The starting design is a 69-residue minibinder that meets a DUF3109 family protein through two helices and a loop.

Target sequence: MAQNYQIDSQLSEVRFICDLDKCKGACCTIYGDTGAPLLEEELELIAKNLDAAKEYLSERSLRYLDKYGFWMKDDLSGYATKCIRNQDCVLVYYEGDVAKCSLEKAYFQGKSDFRKPISCHLFPIRIRDNKIVYEEFHVCKPALELGEQEDLKVYQFLKEPIIRKFGDKFYDEMDSFFEKKLNK

Starting binder: QSLKSQLYLARERYGSDVYERAYNAAPQLGAEALAEVDDDDANVNIEILMDDDGRLAVRYEKRMIFVEV

Backbone model:
């Protein structure tokens, strides 16, 4: 019934706005052995929309996807997307030199009803042991700079994915709590 | 244990500066390792470990980059 999440105060302290022209979509190409964390229920949702996303993928990504699939078990998050040569998420495509999510592209083109993995939508916010935390990633330095410039807090920048995950009422309560701490 | 979880644990134990140094070392080894692999799509297994002398290292097989803690 009640939400049991604790909220990291950094969500209202860190300013953050993604600046894709500068970071080049680095969150989709973070070096590792897995791509983006996935919920178990997202596996079927992505599978249903995979053909639409494939329309935007390179021949290399399509070959990898056909050979290995899009997901794997992950010891940290349970499930994750696969990555190619320890970097690009298998579902990444490029517009110029900017990495972008092919699932999200298909969604905005009206070809899919799945936006993108919730972990990617919430990035850099993570859920750890029922705590909602800001996690620092050095690849996001441009986002910190733009966020400071515009004075936008990371929880405000990520309003849409927070509402998607937790609902409007949760967001309104969090926003009211943070605003009271700042203005009083 | 995956590289992601090993990096996460390194950040928890040693802080963000150690995480960044380990993170930056991994692609250096990975690029060398990937150049030796016939499979164009392969991922290589990079590990993070404490060596016998108590130093943190990023390792691929017998190759290591030590990380200042």
């Amino acid at each position: 019934m009640a939400q049991n999440y604790q909220i990291d105060s950094q969500l209202s302290e860190v300013r953050f706005i993604c600046d894709l022209d500068k970071c080049k979509g680095a969150c989709c190409t973070i070096y590792g052995d897995t791509g983006a964390p996935l919920l178990e229920e997202e596996l079927e949702l992505i599978a249903k929309n995979l053909d639409a996303a494939k329309e935007y993928l390179s021949e290399r990504s399509l070959r990898y996807l056909d050979k290995y699939g899009f997901w794997m078990k992950d010891d940290l998050s349970g499930y994750a997307t696969k990555c190619i040569r320890n970097q690009d998420c298998v579902l990444v495509y490029y517009e110029g030199d900017v990495a972008k999510c092919s699932l999200e592209k298909a969604y905005f083109q009206g070809k899919s009803d799945f936006r993108k993995p919730i972990s990617c939508h919430l990035f850099p916010i993570r859920i750890r042991d029922n705590k909602i935390v800001y996690e620092e990633f050095h690849v996001c330095k441009p986002a910190l700079e733009l966020g400071e410039q515009e004075d936008l807090k990371v929880y405000q920048f990520l309003k849409e994915p927070i509402i998607r995950k937790f609902g409007d009422k949760f967001y309104d309560e969090m926003d009211s709590f943070f605003e009271k701490k700042l203005n009083k | 244990q995956s590289l992601k979880s090993q990096l996460y644990l390194a950040r928890e134990r040693y802080g963000s500066d150690v995480y960044e140094r380990a993170y930056n070392a991994a692609p250096q080894l990975g690029a060398e390792a990937l150049a030796e692999v016939d499979d164009d799509d392969a991922n290589v297994n990079i590990e993070i470990l404490m060596d016998d002398d108590g130093r943190l290292a990023v390792r691929y097989e017998k190759r290591m980059i030590f990380v200042e803690v």

The binder's first helix lies along the target's Tyr31–Gly35 loop and also reaches Asp75, Leu76 and Glu135. Its second helix rests on target Tyr31 and His138, and an acidic loop faces target Arg60, Lys67 and Arg85. All structures and binding effects here are predicted from computer models, not measured. Each candidate is compared with the template, the best design so far.

## Candidate 1: position 43

Here p.Asn43Gly sharply lowers predicted binding. In the template, the binder's loop residue Asn43 hydrogen-bonds to the backbone of target Cys83, Arg85 and Asn86. The variant has no reliable docked structure, plausibly because glycine removes the amide and loosens the loop.

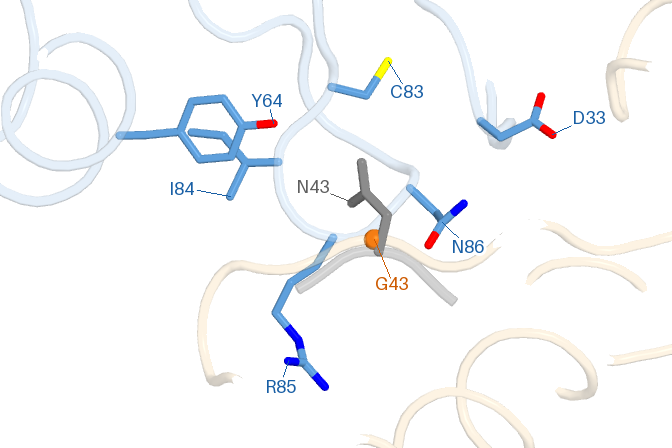
Position 43 in p.Asn43Gly, with the old side chain gray, the new residue orange and target residues, including Cys83, Arg85 and Asn86, blue. Dashes in these pictures mark polar contacts in a single prediction; some don't hold up in repeat predictions, and the text doesn't count them.

## Candidate 2: position 4

On this prediction, p.Lys4Phe would make binding much weaker. Lys4, in the binder's first helix, hydrogen-bonds to the backbone of target Thr34 and Gly35. A phenyl ring cannot donate such bonds, which may explain why the variant cannot be placed with confidence.

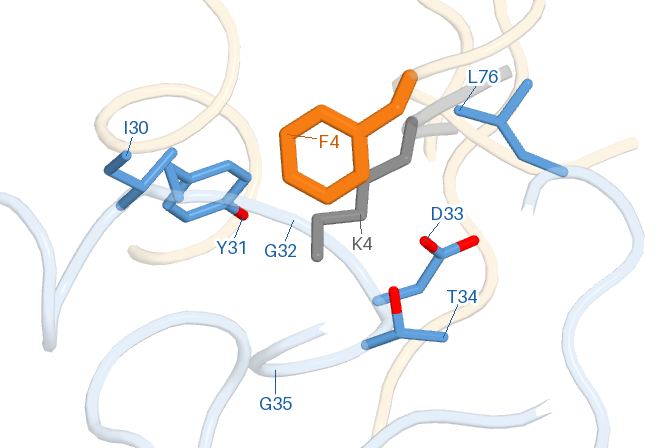
The p.Lys4Phe variant laid onto the template's pose, near target Asp33, Thr34 and Gly35.

## Candidate 3: positions 3 and 16

The p.Leu3Phe + p.Ser16Ala variant, modelled with the target, is seemingly a weaker binder. Phe3 keeps leucine's contacts with target Tyr31 and Asp33, and position 16 still only grazes target Glu136. Elsewhere, binder Tyr8 shifts from target Leu76 to Glu135, and binder Arg11 loses its salt bridge. Neither substitution can be blamed alone.

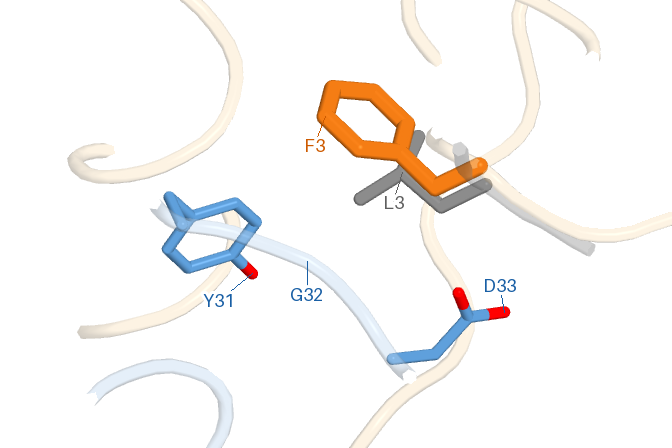
The p.Leu3Phe substitution beside target Tyr31, Gly32 and Asp33.

## Candidate 4: position 34

The p.Leu34His variant is predicted to engage the target more strongly than the template does. Like leucine, histidine in the second helix lies against target Arg85, but its ring adds a hydrogen bond to target Asn86, probably a better match for this polar patch. Binder Asp41 and Asn43 also gain contacts nearby. This variant becomes the template.

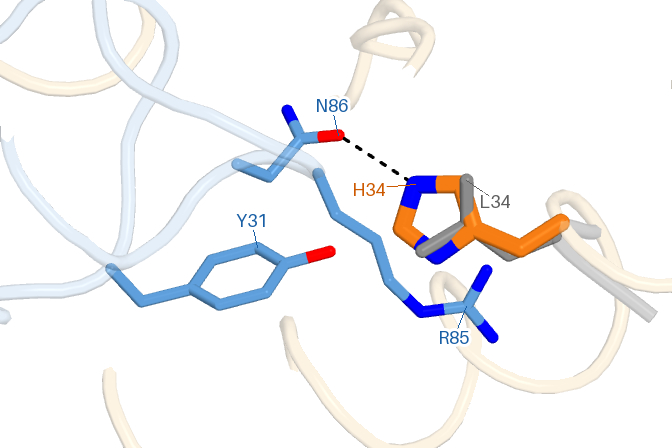
The p.Leu34His substitution with target Tyr31, Arg85 and Asn86.

## Candidate 5: positions 40 and 41

Here p.Asp40Pro + p.Asp41Glu greatly reduces predicted binding. In the binder's loop, Pro40 keeps a backbone hydrogen bond to target Arg85 but forfeits aspartate's salt bridge to it. Glu41 retains the salt bridge to target Arg60 while leaving Tyr64. Lost charge and proline's rigidity may both matter, though this pair cannot separate the two substitutions.

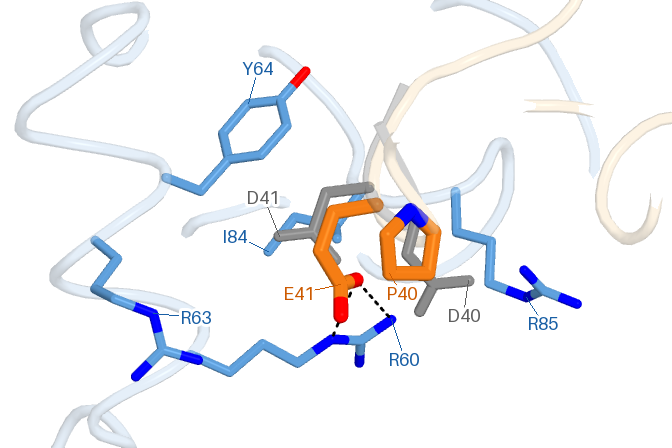
The p.Asp40Pro + p.Asp41Glu substitutions facing target Arg60, Tyr64 and Arg85.

## Candidate 6: positions 20 and 39

On this prediction, p.Glu20Asn + p.Asp39Phe would weaken binding considerably. In the template, binder Glu20 in the second helix pairs with target Lys141 and touches His138, while the loop's Asp39 bonds to target Lys67 and Tyr68. Both charges disappear and no dependable pose emerges, leaving each substitution's share unknown.

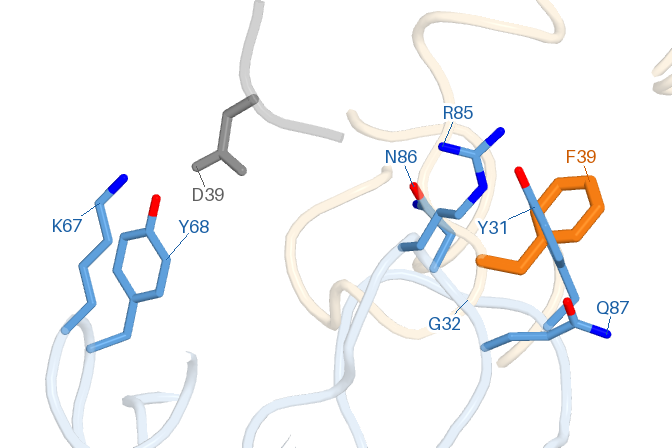
The p.Asp39Phe substitution laid onto the template's pose, near target Lys67 and Tyr68.

## Candidate 7: position 11

Modelled with the target, the p.Arg11Leu variant appears to be a far weaker binder. Arg11 reaches from the first helix to form a salt bridge with target Glu135 and a hydrogen bond to the Glu136 backbone. The variant's placement is uncertain, perhaps because leucine is shorter and lacks a polar tip.

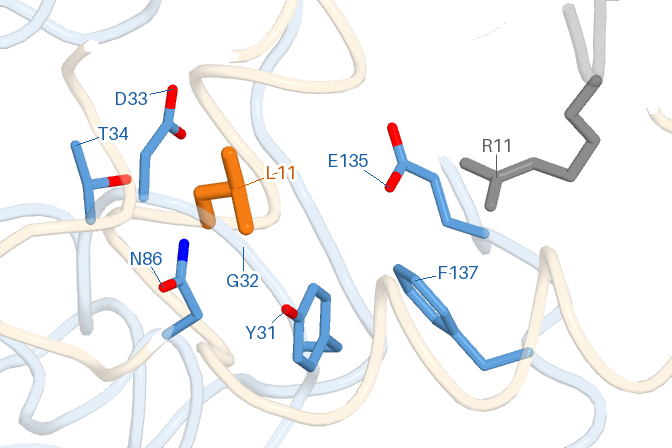
The p.Arg11Leu variant laid onto the template's pose, with target Glu135 and Phe137.

## Candidate 8: positions 1 and 23

The p.Gln1Lys + p.Tyr23Glu variant is expected to engage the target much less strongly than the template. Position 1 hardly meets target Asp75 either way. Binder Tyr23, in the second helix, rests against target Ile30, Tyr31 and His138 and hydrogen-bonds to the Tyr31 backbone, whereas glutamate contacts only His138. Losing the ring is the likelier cause, although it is not tested alone.

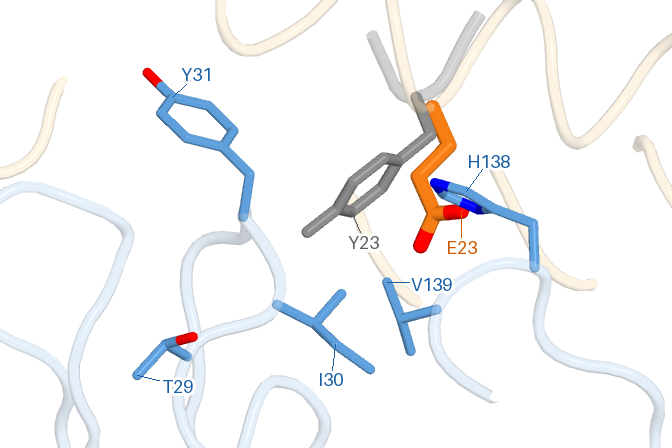
The p.Tyr23Glu substitution among target Ile30, Tyr31 and His138.

## Candidate 9: position 7

Here p.Leu7Tyr lowers computed binding steeply. Leu7, in the first helix, has no lasting target contact. Tyrosine gains a hydrogen bond to the target's Tyr31 backbone, but binder Tyr23 loses both its bond and its packing there. The newcomer seems to displace a more useful neighbour, so an added bond can be a net loss.

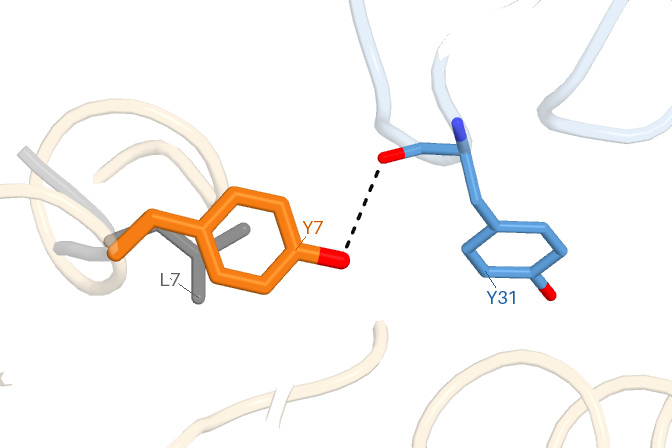
The p.Leu7Tyr substitution beside target Tyr31.

## Candidate 10: positions 3 and 27

On this prediction, p.Leu3Lys + p.Pro27Gly would make binding weaker. Both original binder residues, one from each helix, lean on target Tyr31. Lys3 lies against target Asp33 instead, and Gly27 scarcely reaches the ring. Reduced nonpolar cover of Tyr31 is a reasonable explanation, with either or both responsible.

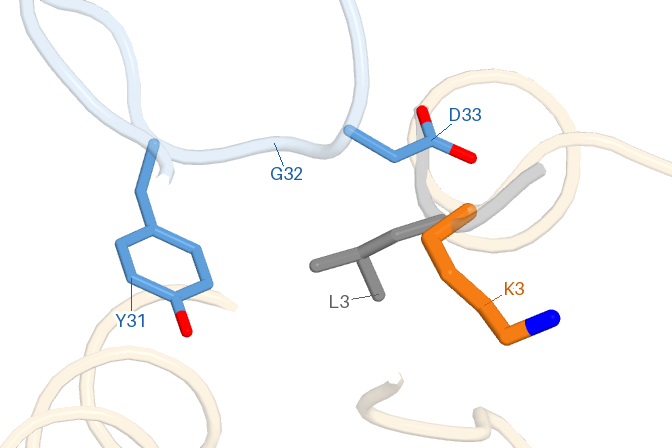
The p.Leu3Lys substitution near target Tyr31, Gly32 and Asp33.

## Candidate 11: positions 16 and 27

In the modelled complex, the p.Ser16Val + p.Pro27Met variant is seemingly a stronger binder. Val16 gives up serine's hydrogen bond to target Glu136, while Met27 rests on target Tyr31 as proline did. Binder Arg11 and Asp39 lose their salt bridges, so the contacts do not readily explain the gain. Methionine may fit the ring or the helix better, but neither substitution is isolated. Both enter the template.

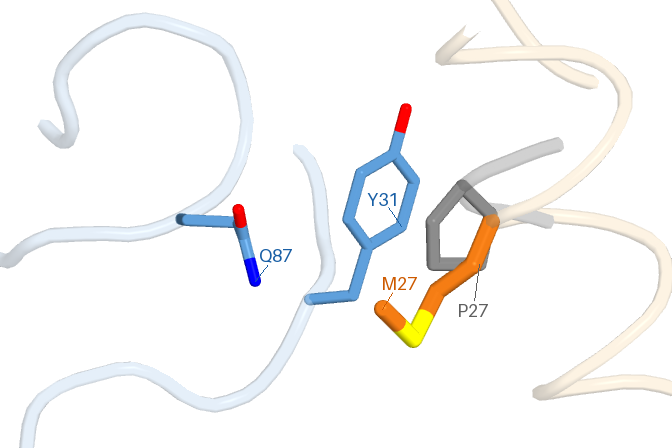
The p.Pro27Met substitution with target Tyr31 and Gln87.

## Candidate 12: position 11

The p.Arg11Thr variant is predicted to hold the target less strongly than the template does. Even without its salt bridge, binder Arg11 lies against target Glu135 and Glu136 and bonds to the latter's backbone. Threonine makes no persistent contact. Together with the leucine result, this suggests the position needs length and a hydrogen-bond donor.

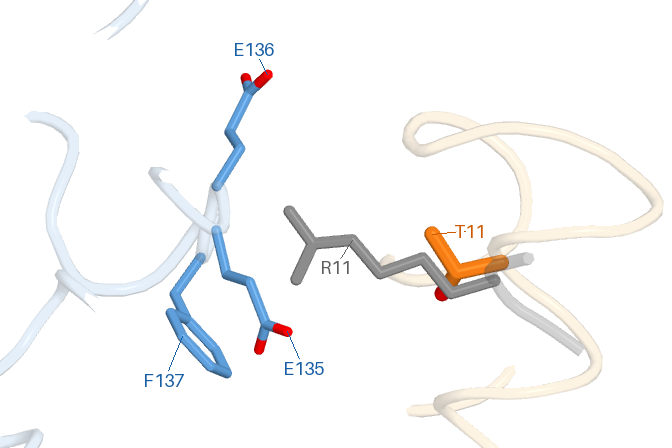
The p.Arg11Thr substitution opposite target Glu135, Glu136 and Phe137.

## Candidate 13: position 34

Here p.His34Leu lowers predicted binding. The restored leucine still touches target Arg85 but cannot hydrogen-bond to Asn86. Binder Asp40 also loses its salt bridge to Arg85, and binder Asp41 no longer packs against target Arg60 and Ile84. The reversal supports the idea that histidine helps seat the neighbouring loop.

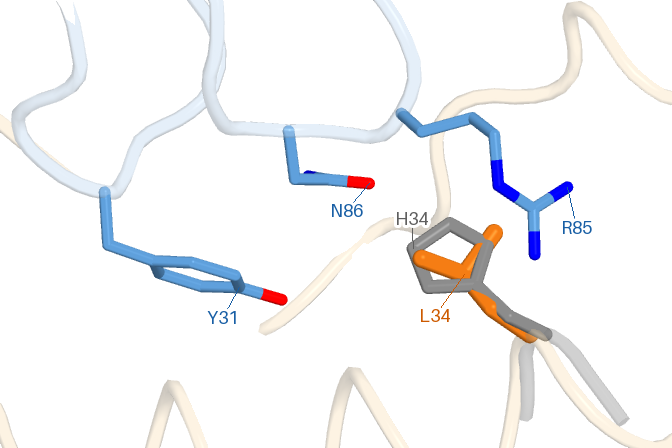
The p.His34Leu substitution with target Tyr31, Arg85 and Asn86.

## Candidate 14: position 41

On this prediction, p.Asp41Glu would leave binding about the same. The longer acid trades target Arg60 for salt bridges with Arg63 and Lys67, keeping its contact with Tyr64 and its backbone bond to Arg85. This basic patch apparently offers alternative partners. That points to Pro40 as the main problem in candidate 5, although the template differed. Asp41 stays.

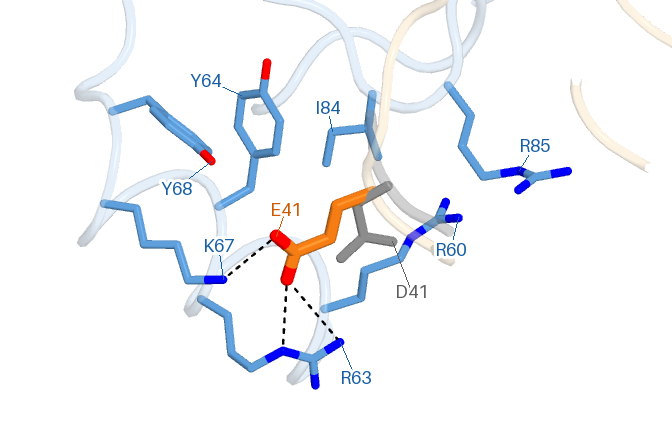
The p.Asp41Glu substitution facing target Arg60, Arg63, Tyr64 and Lys67.

## Candidate 15: position 4

The p.Lys4Arg variant, modelled with the target, seems no different as a binder. Arginine keeps lysine's hydrogen bond to the target's Gly35 backbone, still bonds to Thr34, and adds a salt bridge with Asp74 and a bond to Ser77. The extra contacts bring no clear gain, suggesting either long, basic donor serves. Lys4 stays.

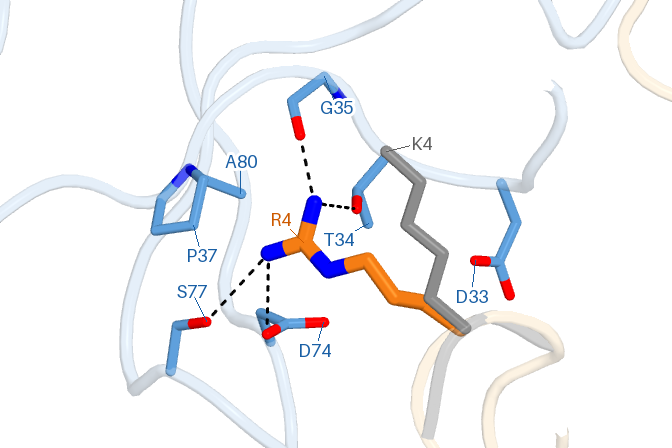
The p.Lys4Arg substitution among target Thr34, Gly35, Asp74 and Ser77.

## The final design and what the target wants

The best design is candidate 11, carrying p.Ser16Val + p.Pro27Met + p.Leu34His. Its interface is modelled with confidence, and it is predicted to bind far better than the start.

Final binder: QSLKSQLYLARERYGVDVYERAYNAAMQLGAEAHAEVDDDDANVNIEILMDDDGRLAVRYEKRMIFVEV

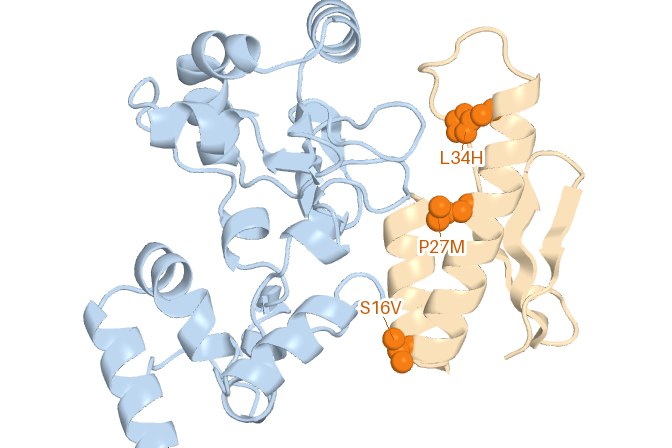
The final complex, with the target pale blue, the binder pale orange and the side chains that differ from the start as orange spheres.

The predictions favor long, basic hydrogen-bond donors on the binder's first helix: lysine or arginine at position 4 for the target's Thr34–Gly35 backbone, and arginine at 11 for Glu135 and Glu136. Around target Tyr31, they favor aromatic and nonpolar cover from binder Leu3, Tyr23 and Met27, though the evidence comes mostly from paired substitutions. At the target's Cys83–Asn86 stretch they favor polar partners, binder His34 and Asn43, with Asp40 and either acid at 41 facing the nearby basic residues.

The predictions disfavor phenylalanine at binder position 4, leucine or threonine at 11, tyrosine crowding in at 7 and glycine at 43. Less certainly, they argue against glutamate at 23, proline at 40 and removing the acids at 20 and 39 together. A new contact appears most useful when it leaves its neighbours well seated.